Biochemist: The target is the spore coat protein U domain-containing protein from Methylovulum psychrotolerans.

Target sequence: MKLTKHTVLFSALCLGLGISQSLLAGDFDYYQSTKSVPITTTDFSNTTNLGKVTVTCPEAGYLVAAGSAGILLTPKAGDTLGVVQGGISITLDNTAPYAADPNHYNSIVFNVTTHNSAIPSFIQRVDACTAGQTVNYRLVGWHEYAGDGSYAFQPRLVVQFFNNRI

Starting minibinder: SRMEQVRREASRSAAENPPDDESLARLLVKVYFLAKGKVDIGDAVYAAIEVFFEGHGDSPYAPPAHPIISGALRKANERVKELLQ

Computed backbone of the complex, before any changes:
Amino acid sequence: MKLTKHTVLFSALCLGLGISQSLLAGDFDYYQSTKSVPITTTDFSNTTNLGKVTVTCPEAGYLVAAGSAGILLTPKAGDTLGVVQGGISITLDNTAPYAADPNHYNSIVFNVTTHNSAIPSFIQRVDACTAGQTVNYRLVGWHEYAGDGSYAFQPRLVVQFFNNRI
Amino acid sequence: SRMEQVRREASRSAAENPPDDESLARLLVKVYFLAKGKVDIGDAVYAAIEVFFEGHGDSPYAPPAHPIISGALRKANERVKELLQ
Repeated sequence: MKLTKHTVLFSALCLGLGISQSLLAGDFDYYQSTKSVPITTTDFSNTTNLGKVTVTCPEAGYLVAAGSAGILLTPKAGDTLGVVQGGISITLDNTAPYAADPNHYNSIVFNVTTHNSAIPSFIQRVDACTAGQTVNYRLVGWHEYAGDGSYAFQPRLVVQFFNNRI
Repeated sequence: SRMEQVRREASRSAAENPPDDESLARLLVKVYFLAKGKVDIGDAVYAAIEVFFEGHGDSPYAPPAHPIISGALRKANERVKELLQ
């Protein structure tokens, strides 16, 4: 048996309109990239956008946001010390410049002279929400005293809703 | 060993100085010259950072360390370049 027009139409409606029925089925949403994203900012207070997920809570409950990327930090031109710093964060800032959230980040400090591959990095946060509340989650990256050729590989941000059931 | 000297210098610096970027920068300049030509400079610098923060009861991975490490790396790189001229 082949899929009917009703099956295809329903799927297209849910995807194309983002209706309340899809929001009930959309207790889960995500962002992902198969590309490397340059980390072009050098400031914890002015980070590079790596991805965004917006969710609306269908009822009172909790949002669990999980972010990940492979982080490669490259020494700044003229570096003499061979150590760099950077990281990722899940922030609620919706207007640039996006600051890293000091309560929801993961920092990387490493020796670039003995390290030549991306380091897997992961960060998670949990936030309470009320019925109808919309939350904008943003995965961000930064480096402090690293240089050109610093990247986030395959950044991903997943957000799941859980109701208040105990 | 040279790495033992690096760790001793970092421990002394932590005991004698506040946990700020100026103090860490001065330590990293000393560590650069202790390490140069003897051990991997990045290994020595990384170890010194860890010992410096441990000596203050802190972690280089905690939020307050970010601006300290960033400022120290910048200042130490600048000072090392000046001294090598």

Structural biologist: All the structures and binding effects we discuss come from computer prediction, not from laboratory measurement.

Biochemist: What happens when the binder's Asp40 goes to Asn and its Ser70 to Ala?

Structural biologist: The pair is expected to help, so this variant becomes the parent, the design that further swaps build on. In a binder loop, Asp40 hydrogen-bonds to the target's Asn111 and Thr113, whereas neutral Asn only grazes Thr114. On helix 4, Ala70 rests against the target's Glu144 as Ser did. The binder's Tyr61 gains a backbone hydrogen bond to the target's Tyr105, but neither swap can be credited alone.

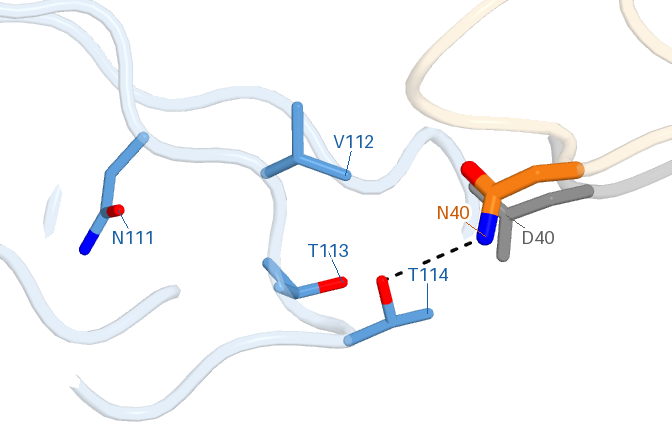
Asp40 to Asn near target Asn111, Thr113 and Thr114, with the old side chain gray, the new one orange and target residues blue. These views use one predicted model apiece and draw its polar contacts as dashes; a bond that most other predictions lack is treated as absent in the text.

Biochemist: How about Ala76 to Gln with Asn77 to Trp, both on helix 4?

Structural biologist: That is a far poorer predicted binder, with no reliable docking. The parent's Ala76 just brushes the target's Leu81, while Asn77 hydrogen-bonds to Asp79, Thr80 and Tyr145. A bulky indole probably cannot reproduce that polar network, though Gln may contribute too.

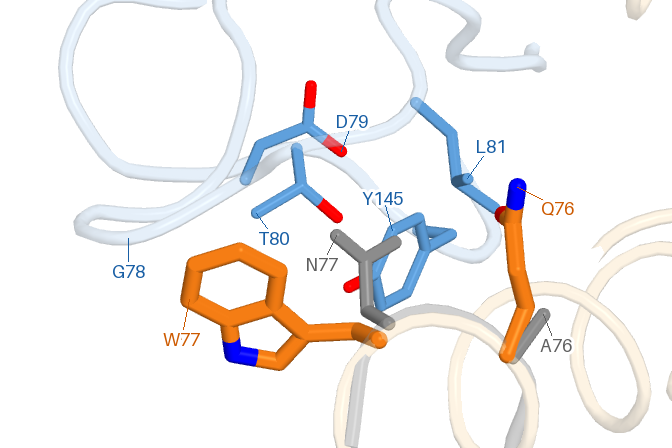
Asn77 to Trp and Ala76 to Gln, laid onto the parent's pose, near target Asp79, Thr80, Leu81 and Tyr145.

Biochemist: And Tyr61 to Ile with Asn77 to His?

Structural biologist: Together they are expected to hurt badly. His77 keeps a hydrogen bond to the target's Thr80 but loses those to Asp79 and Tyr145. In the loop, Ile61 makes no lasting contact, so the backbone bond to the target's Tyr105 goes as well. Either loss could matter.

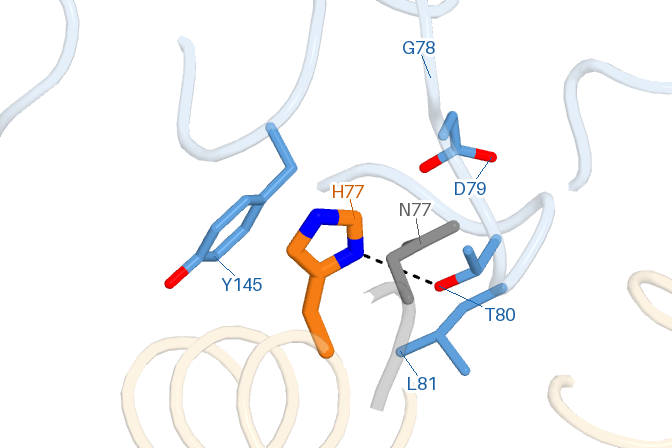
Asn77 to His beside target Asp79, Thr80 and Tyr145.

Biochemist: What does Asn77 to Tyr do by itself?

Structural biologist: It gives a poorer predicted binder. The ring lies against the target's Gly78 and Asp79 without any of Asn's hydrogen bonds, and the binder's Val80 and Lys81 lose their hold on the same target loop. I infer that the small amide fits this polar spot better than a ring does.

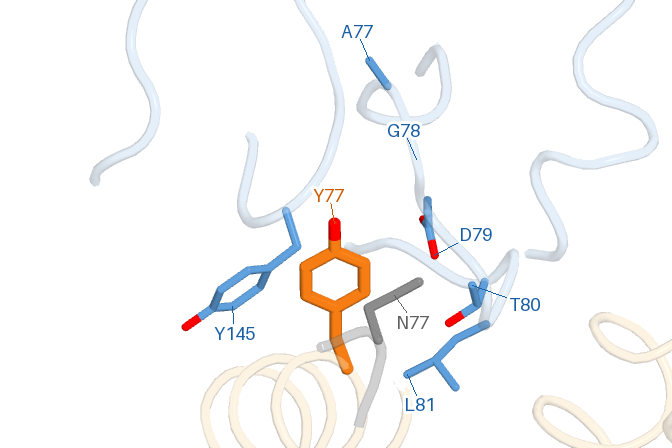
Asn77 to Tyr beside target Gly78, Asp79 and Thr80.

Biochemist: Take Leu73 to Met with Asn77 to Thr.

Structural biologist: This is expected to hurt severely, and no trustworthy pose emerges. Leu73, on helix 4, normally nestles against the target's Leu81, Val83 and Tyr145. Flexible Met may fill that hydrophobic patch less well, and Thr may be too short for Asn's partners.

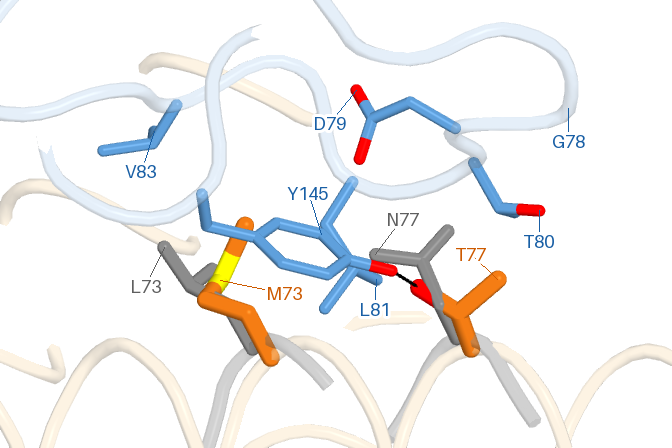
Asn77 to Thr and Leu73 to Met near target Asp79, Thr80, Leu81, Val83 and Tyr145.

Biochemist: Suppose Asn77 goes to Val and Lys81 to Leu.

Structural biologist: The variant is a much poorer predicted binder and has no dependable placement. In the parent, Lys81 of helix 4 touches the target's Gly78 and Thr80 and hydrogen-bonds to the Gly78 backbone. Neither new side chain can form hydrogen bonds, which plausibly leaves that target loop unanchored.

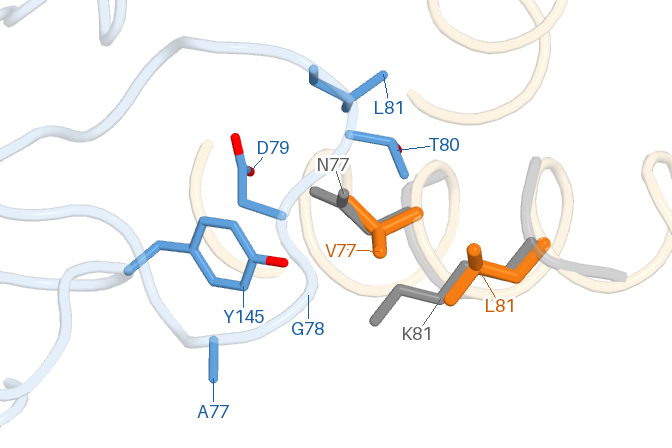
Asn77 to Val and Lys81 to Leu, laid onto the parent's pose, near target Gly78, Asp79, Thr80 and Tyr145.

Biochemist: What about Val45 to Leu with Leu73 to Val?

Structural biologist: They are expected to hurt greatly, leaving the pose uncertain. Val45, on helix 3, shares the target's Leu81 and Val83 with Leu73. Enlarging one and shrinking the other preserves their combined volume, so the patch seems to care about shape as well as greasiness.

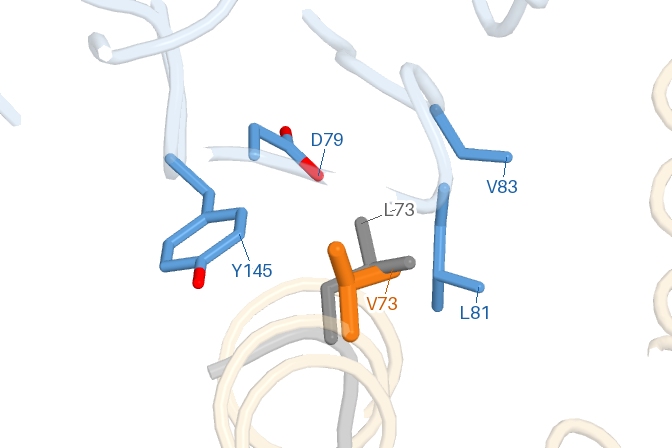
Leu73 to Val beside target Leu81, Val83 and Tyr145.

Biochemist: How does His66 to Arg fare?

Structural biologist: It is a better predicted binder and becomes the parent. On helix 4, His66 contacts the target's Phe44 and Trp142, and its backbone bonds to Gln85. Arg keeps all that and also lies against Gln85 and Tyr105, so its longer reach probably covers this aromatic surface better. Nearby, the backbone bond to Tyr105 passes from the binder's Tyr61 to Pro63.

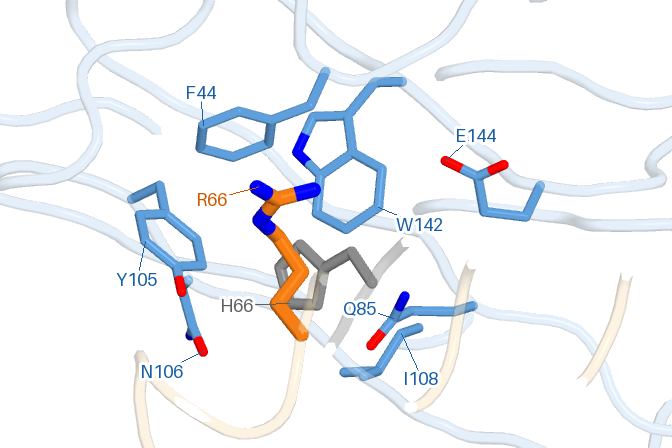
His66 to Arg among target Phe44, Gln85, Tyr105 and Trp142.

Biochemist: Now Ile41 to Arg with Arg66 to Leu?

Structural biologist: Expect them to hurt substantially. Leu66 retains Arg's contacts, and on helix 3 Arg41 still touches the target's Leu81 while adding a hydrogen bond to the Thr80 backbone. A backbone bond between the binder's Gly42 and the target's Leu81 disappears, but the contacts hardly explain so large a drop.

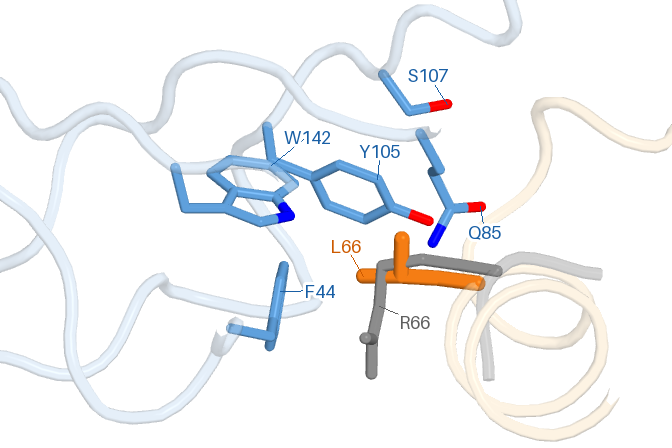
Arg66 to Leu among target Phe44, Gln85, Tyr105 and Trp142.

Biochemist: And Pro63 to Phe with Ala70 back to Ser?

Structural biologist: These are expected to help, and both carry forward. Early in helix 4, Pro63 meets only the target's Tyr105, while Phe also reaches Phe44 and Pro102, ring-shaped neighbors that suit an aromatic side chain. Ser70 stays against the target's Glu144 and adds a backbone bond to Gln85. The Gly42 bond is lost here too, so it seems dispensable. Either swap could supply the gain.

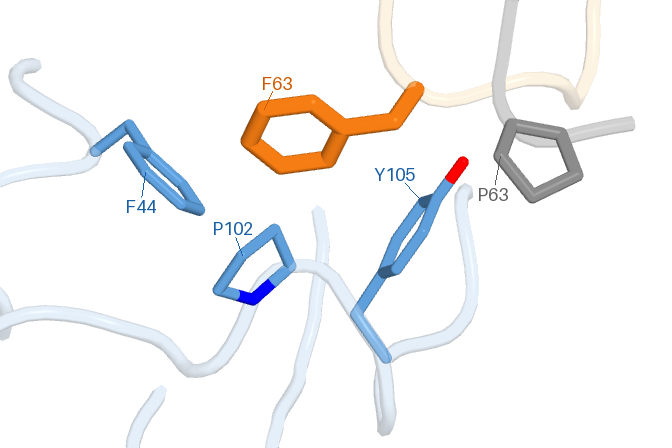
Pro63 to Phe beside target Phe44, Pro102 and Tyr105.

Biochemist: What of Ala62 to Glu with Val80 to Ile?

Structural biologist: The result is a far poorer predicted binder. In the loop, Ala62 has no stable contact, and Glu merely skims the target's Tyr105. On helix 4, Ile80 sits more loosely against the target's Thr80 than Val does, and the binder's Lys81 loses touch with that threonine. Extra bulk may unseat this end, though the new charge could also be responsible.

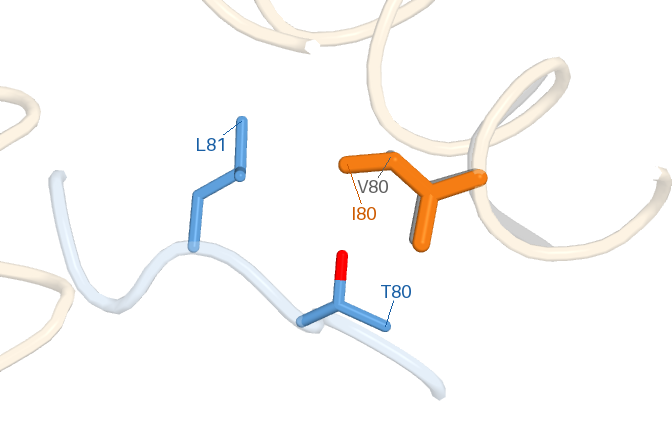
Val80 to Ile near target Thr80 and Leu81.

Biochemist: Consider Asp20 to Ser, Asp43 to Glu and Ile69 to Leu together.

Structural biologist: The trio is expected to help and makes the new parent. Loop position 20 has no consistent target contact either way. On helix 3, Glu43 lightly touches the target's Asn111 and Thr113, where Asp had no settled partner. On helix 4, Leu69 keeps Ile's contact with the target's Gln85 and adds Val109. That hydrophobic contact is a plausible benefit, but it isn't isolated.

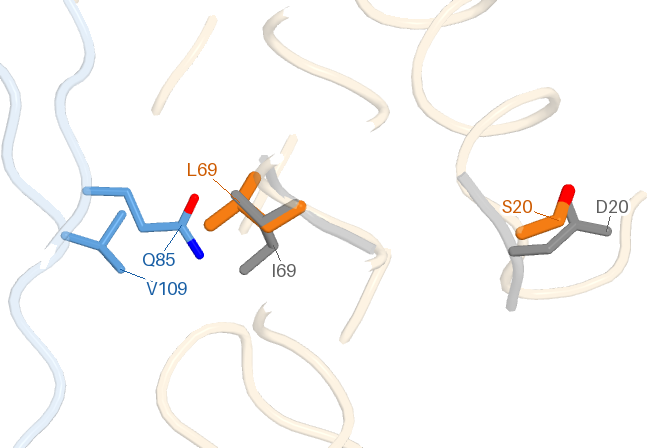
Ile69 to Leu and Asp20 to Ser, with target Gln85 and Val109.

Biochemist: Then Glu43 to Asp, Tyr61 to Gly and Arg74 to Lys?

Structural biologist: That makes a much poorer predicted binder. Asp43 gains a hydrogen bond to the target's Asn111, and Lys74 on helix 4 sits closer to Tyr145 than Arg did. But the parent's Tyr61 covers the target's Ser107 and Val109 and again has its backbone bond to Tyr105, whereas Gly scarcely makes contact. Losing the ring and loosening the loop may outweigh those gains.

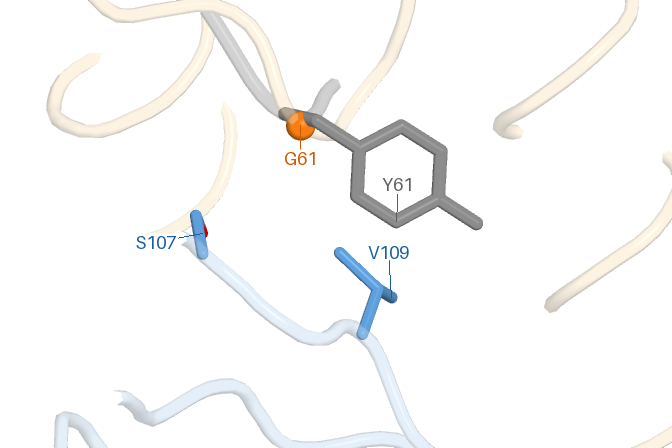
Tyr61 to Gly beside target Ser107 and Val109.

Biochemist: What does Asn40 to His do?

Structural biologist: It is expected to hurt. In this parent, Asn40 hydrogen-bonds to the target's Thr113, while His only leans on it. The binder's Lys81 regains its bond to the target's Gly78, apparently without compensating. A compact polar side chain seems to suit this loop position.

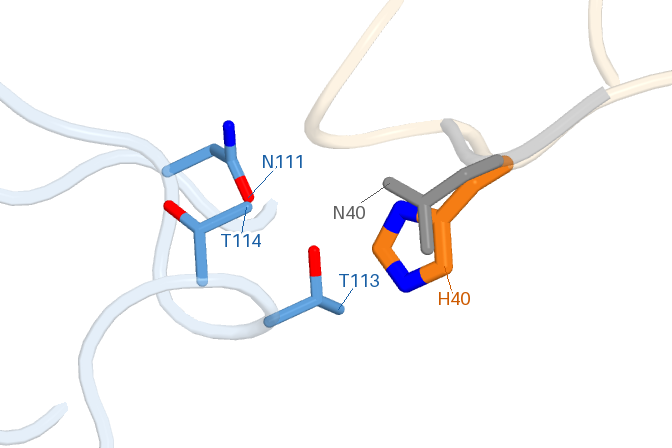
Asn40 to His near target Asn111, Thr113 and Thr114.

Biochemist: How about Phe63 to Tyr with Leu73 to Ser?

Structural biologist: It's a far poorer predicted binder, without a convincing pose. Tyr adds a hydroxyl where Phe meets the target's Phe44, Pro102 and Tyr105. Ser removes most of the side chain covering Leu81, Val83 and Tyr145. I suspect Ser more, though the effects aren't separable.

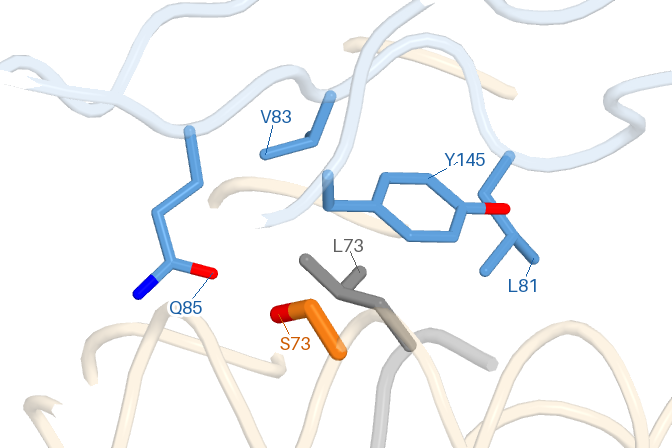
Leu73 to Ser, laid onto the parent's pose, near target Leu81, Val83 and Tyr145.

Biochemist: And Glu43 to Asp with Ala62 to Ile?

Structural biologist: The combination is expected to hurt. Asp43 again bonds to the target's Asn111, and Ile62 grazes Tyr105 as Ala does in this parent. Meanwhile the binder's Tyr46 loses contact with the target's Phe110 and Asn111. The added hydrogen bond may come at the expense of that packing, though Ile could share the blame.

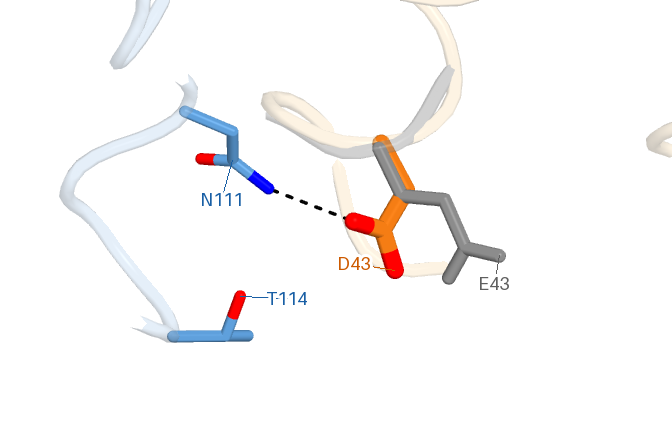
Glu43 to Asp near target Asn111 and Thr114.

Biochemist: What happens with Tyr61 to Arg and Leu69 to Thr?

Structural biologist: They are expected to hurt heavily, and the docking becomes unreliable. Both original residues contact the target's Val109, with Tyr61 also on Ser107 and Leu69 on Gln85. A charged side chain and a short polar one probably cover that hydrophobic spot poorly.

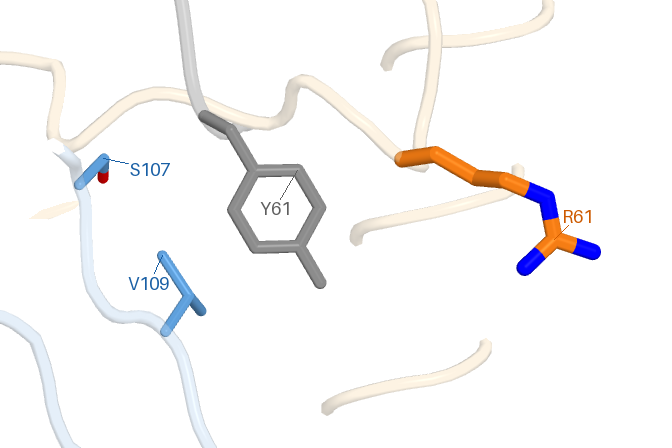
Tyr61 to Arg, laid onto the parent's pose, beside target Ser107 and Val109.

Biochemist: And Arg66 to Lys with Leu73 to Met?

Structural biologist: This is a much poorer predicted binder, with no credible placement. The parent's Arg66 lies against the target's Phe44 and forms a salt bridge with Glu144. Lys keeps the charge but lacks the flat guanidinium group. Met73 also appeared in an earlier variant that lost its pose, so Lys may not be the cause.

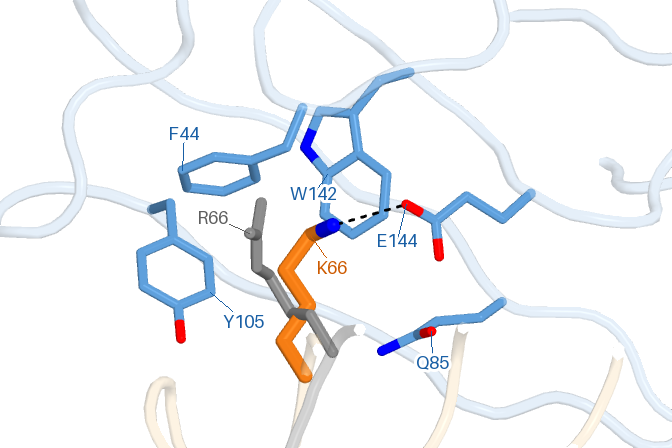
Arg66 to Lys near target Phe44, Gln85 and Glu144.

Biochemist: Which design comes out best overall?

Structural biologist: The one carrying Asp20 to Ser, Asp40 to Asn, Asp43 to Glu, Pro63 to Phe, His66 to Arg and Ile69 to Leu, with Ser70 restored. It is a far better predicted binder than the start, and its interface is modelled with confidence.

Final sequence: SRMEQVRREASRSAAENPPSDESLARLLVKVYFLAKGKVNIGEAVYAAIEVFFEGHGDSPYAFPARPILSGALRKANERVKELLQ

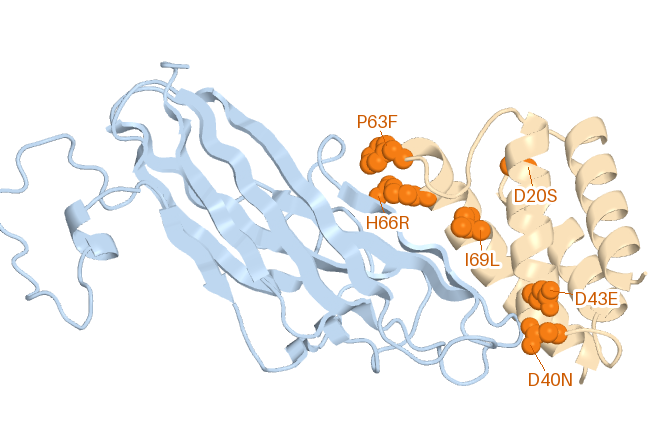
The final complex, with the target pale blue, the binder pale orange and side chains that differ from the start as orange spheres.

Biochemist: So what does this target want from a binder?

Structural biologist: The predictions favor a closely fitted hydrophobic center with polar anchors around it. The binder's Ile41, Val45 and Leu73 cover the target's Leu81, the latter two also reaching Val83, while Tyr46, Tyr61 and Leu69 gather around Val109. At one end of helix 4, they favor an aromatic Phe63 against the target's Phe44, Pro102 and Tyr105, and a long, positive Arg66 reaching Phe44 and Glu144. At the other, they favor Asn77 bonding to the target's Thr80, with a compact Val80 alongside. Asn40 supplies another small polar anchor, at the target's Thr113.

They disfavor rings at binder positions 40 and 77, and every variant replacing Asn77, Leu73 or Tyr61 is a poorer predicted binder. Only the preferences at 40, 66 and 77 have support from single swaps, so the rest are less certain. Avoid assuming that a similar side chain is safe, or that a new hydrogen bond is worth losing packing for.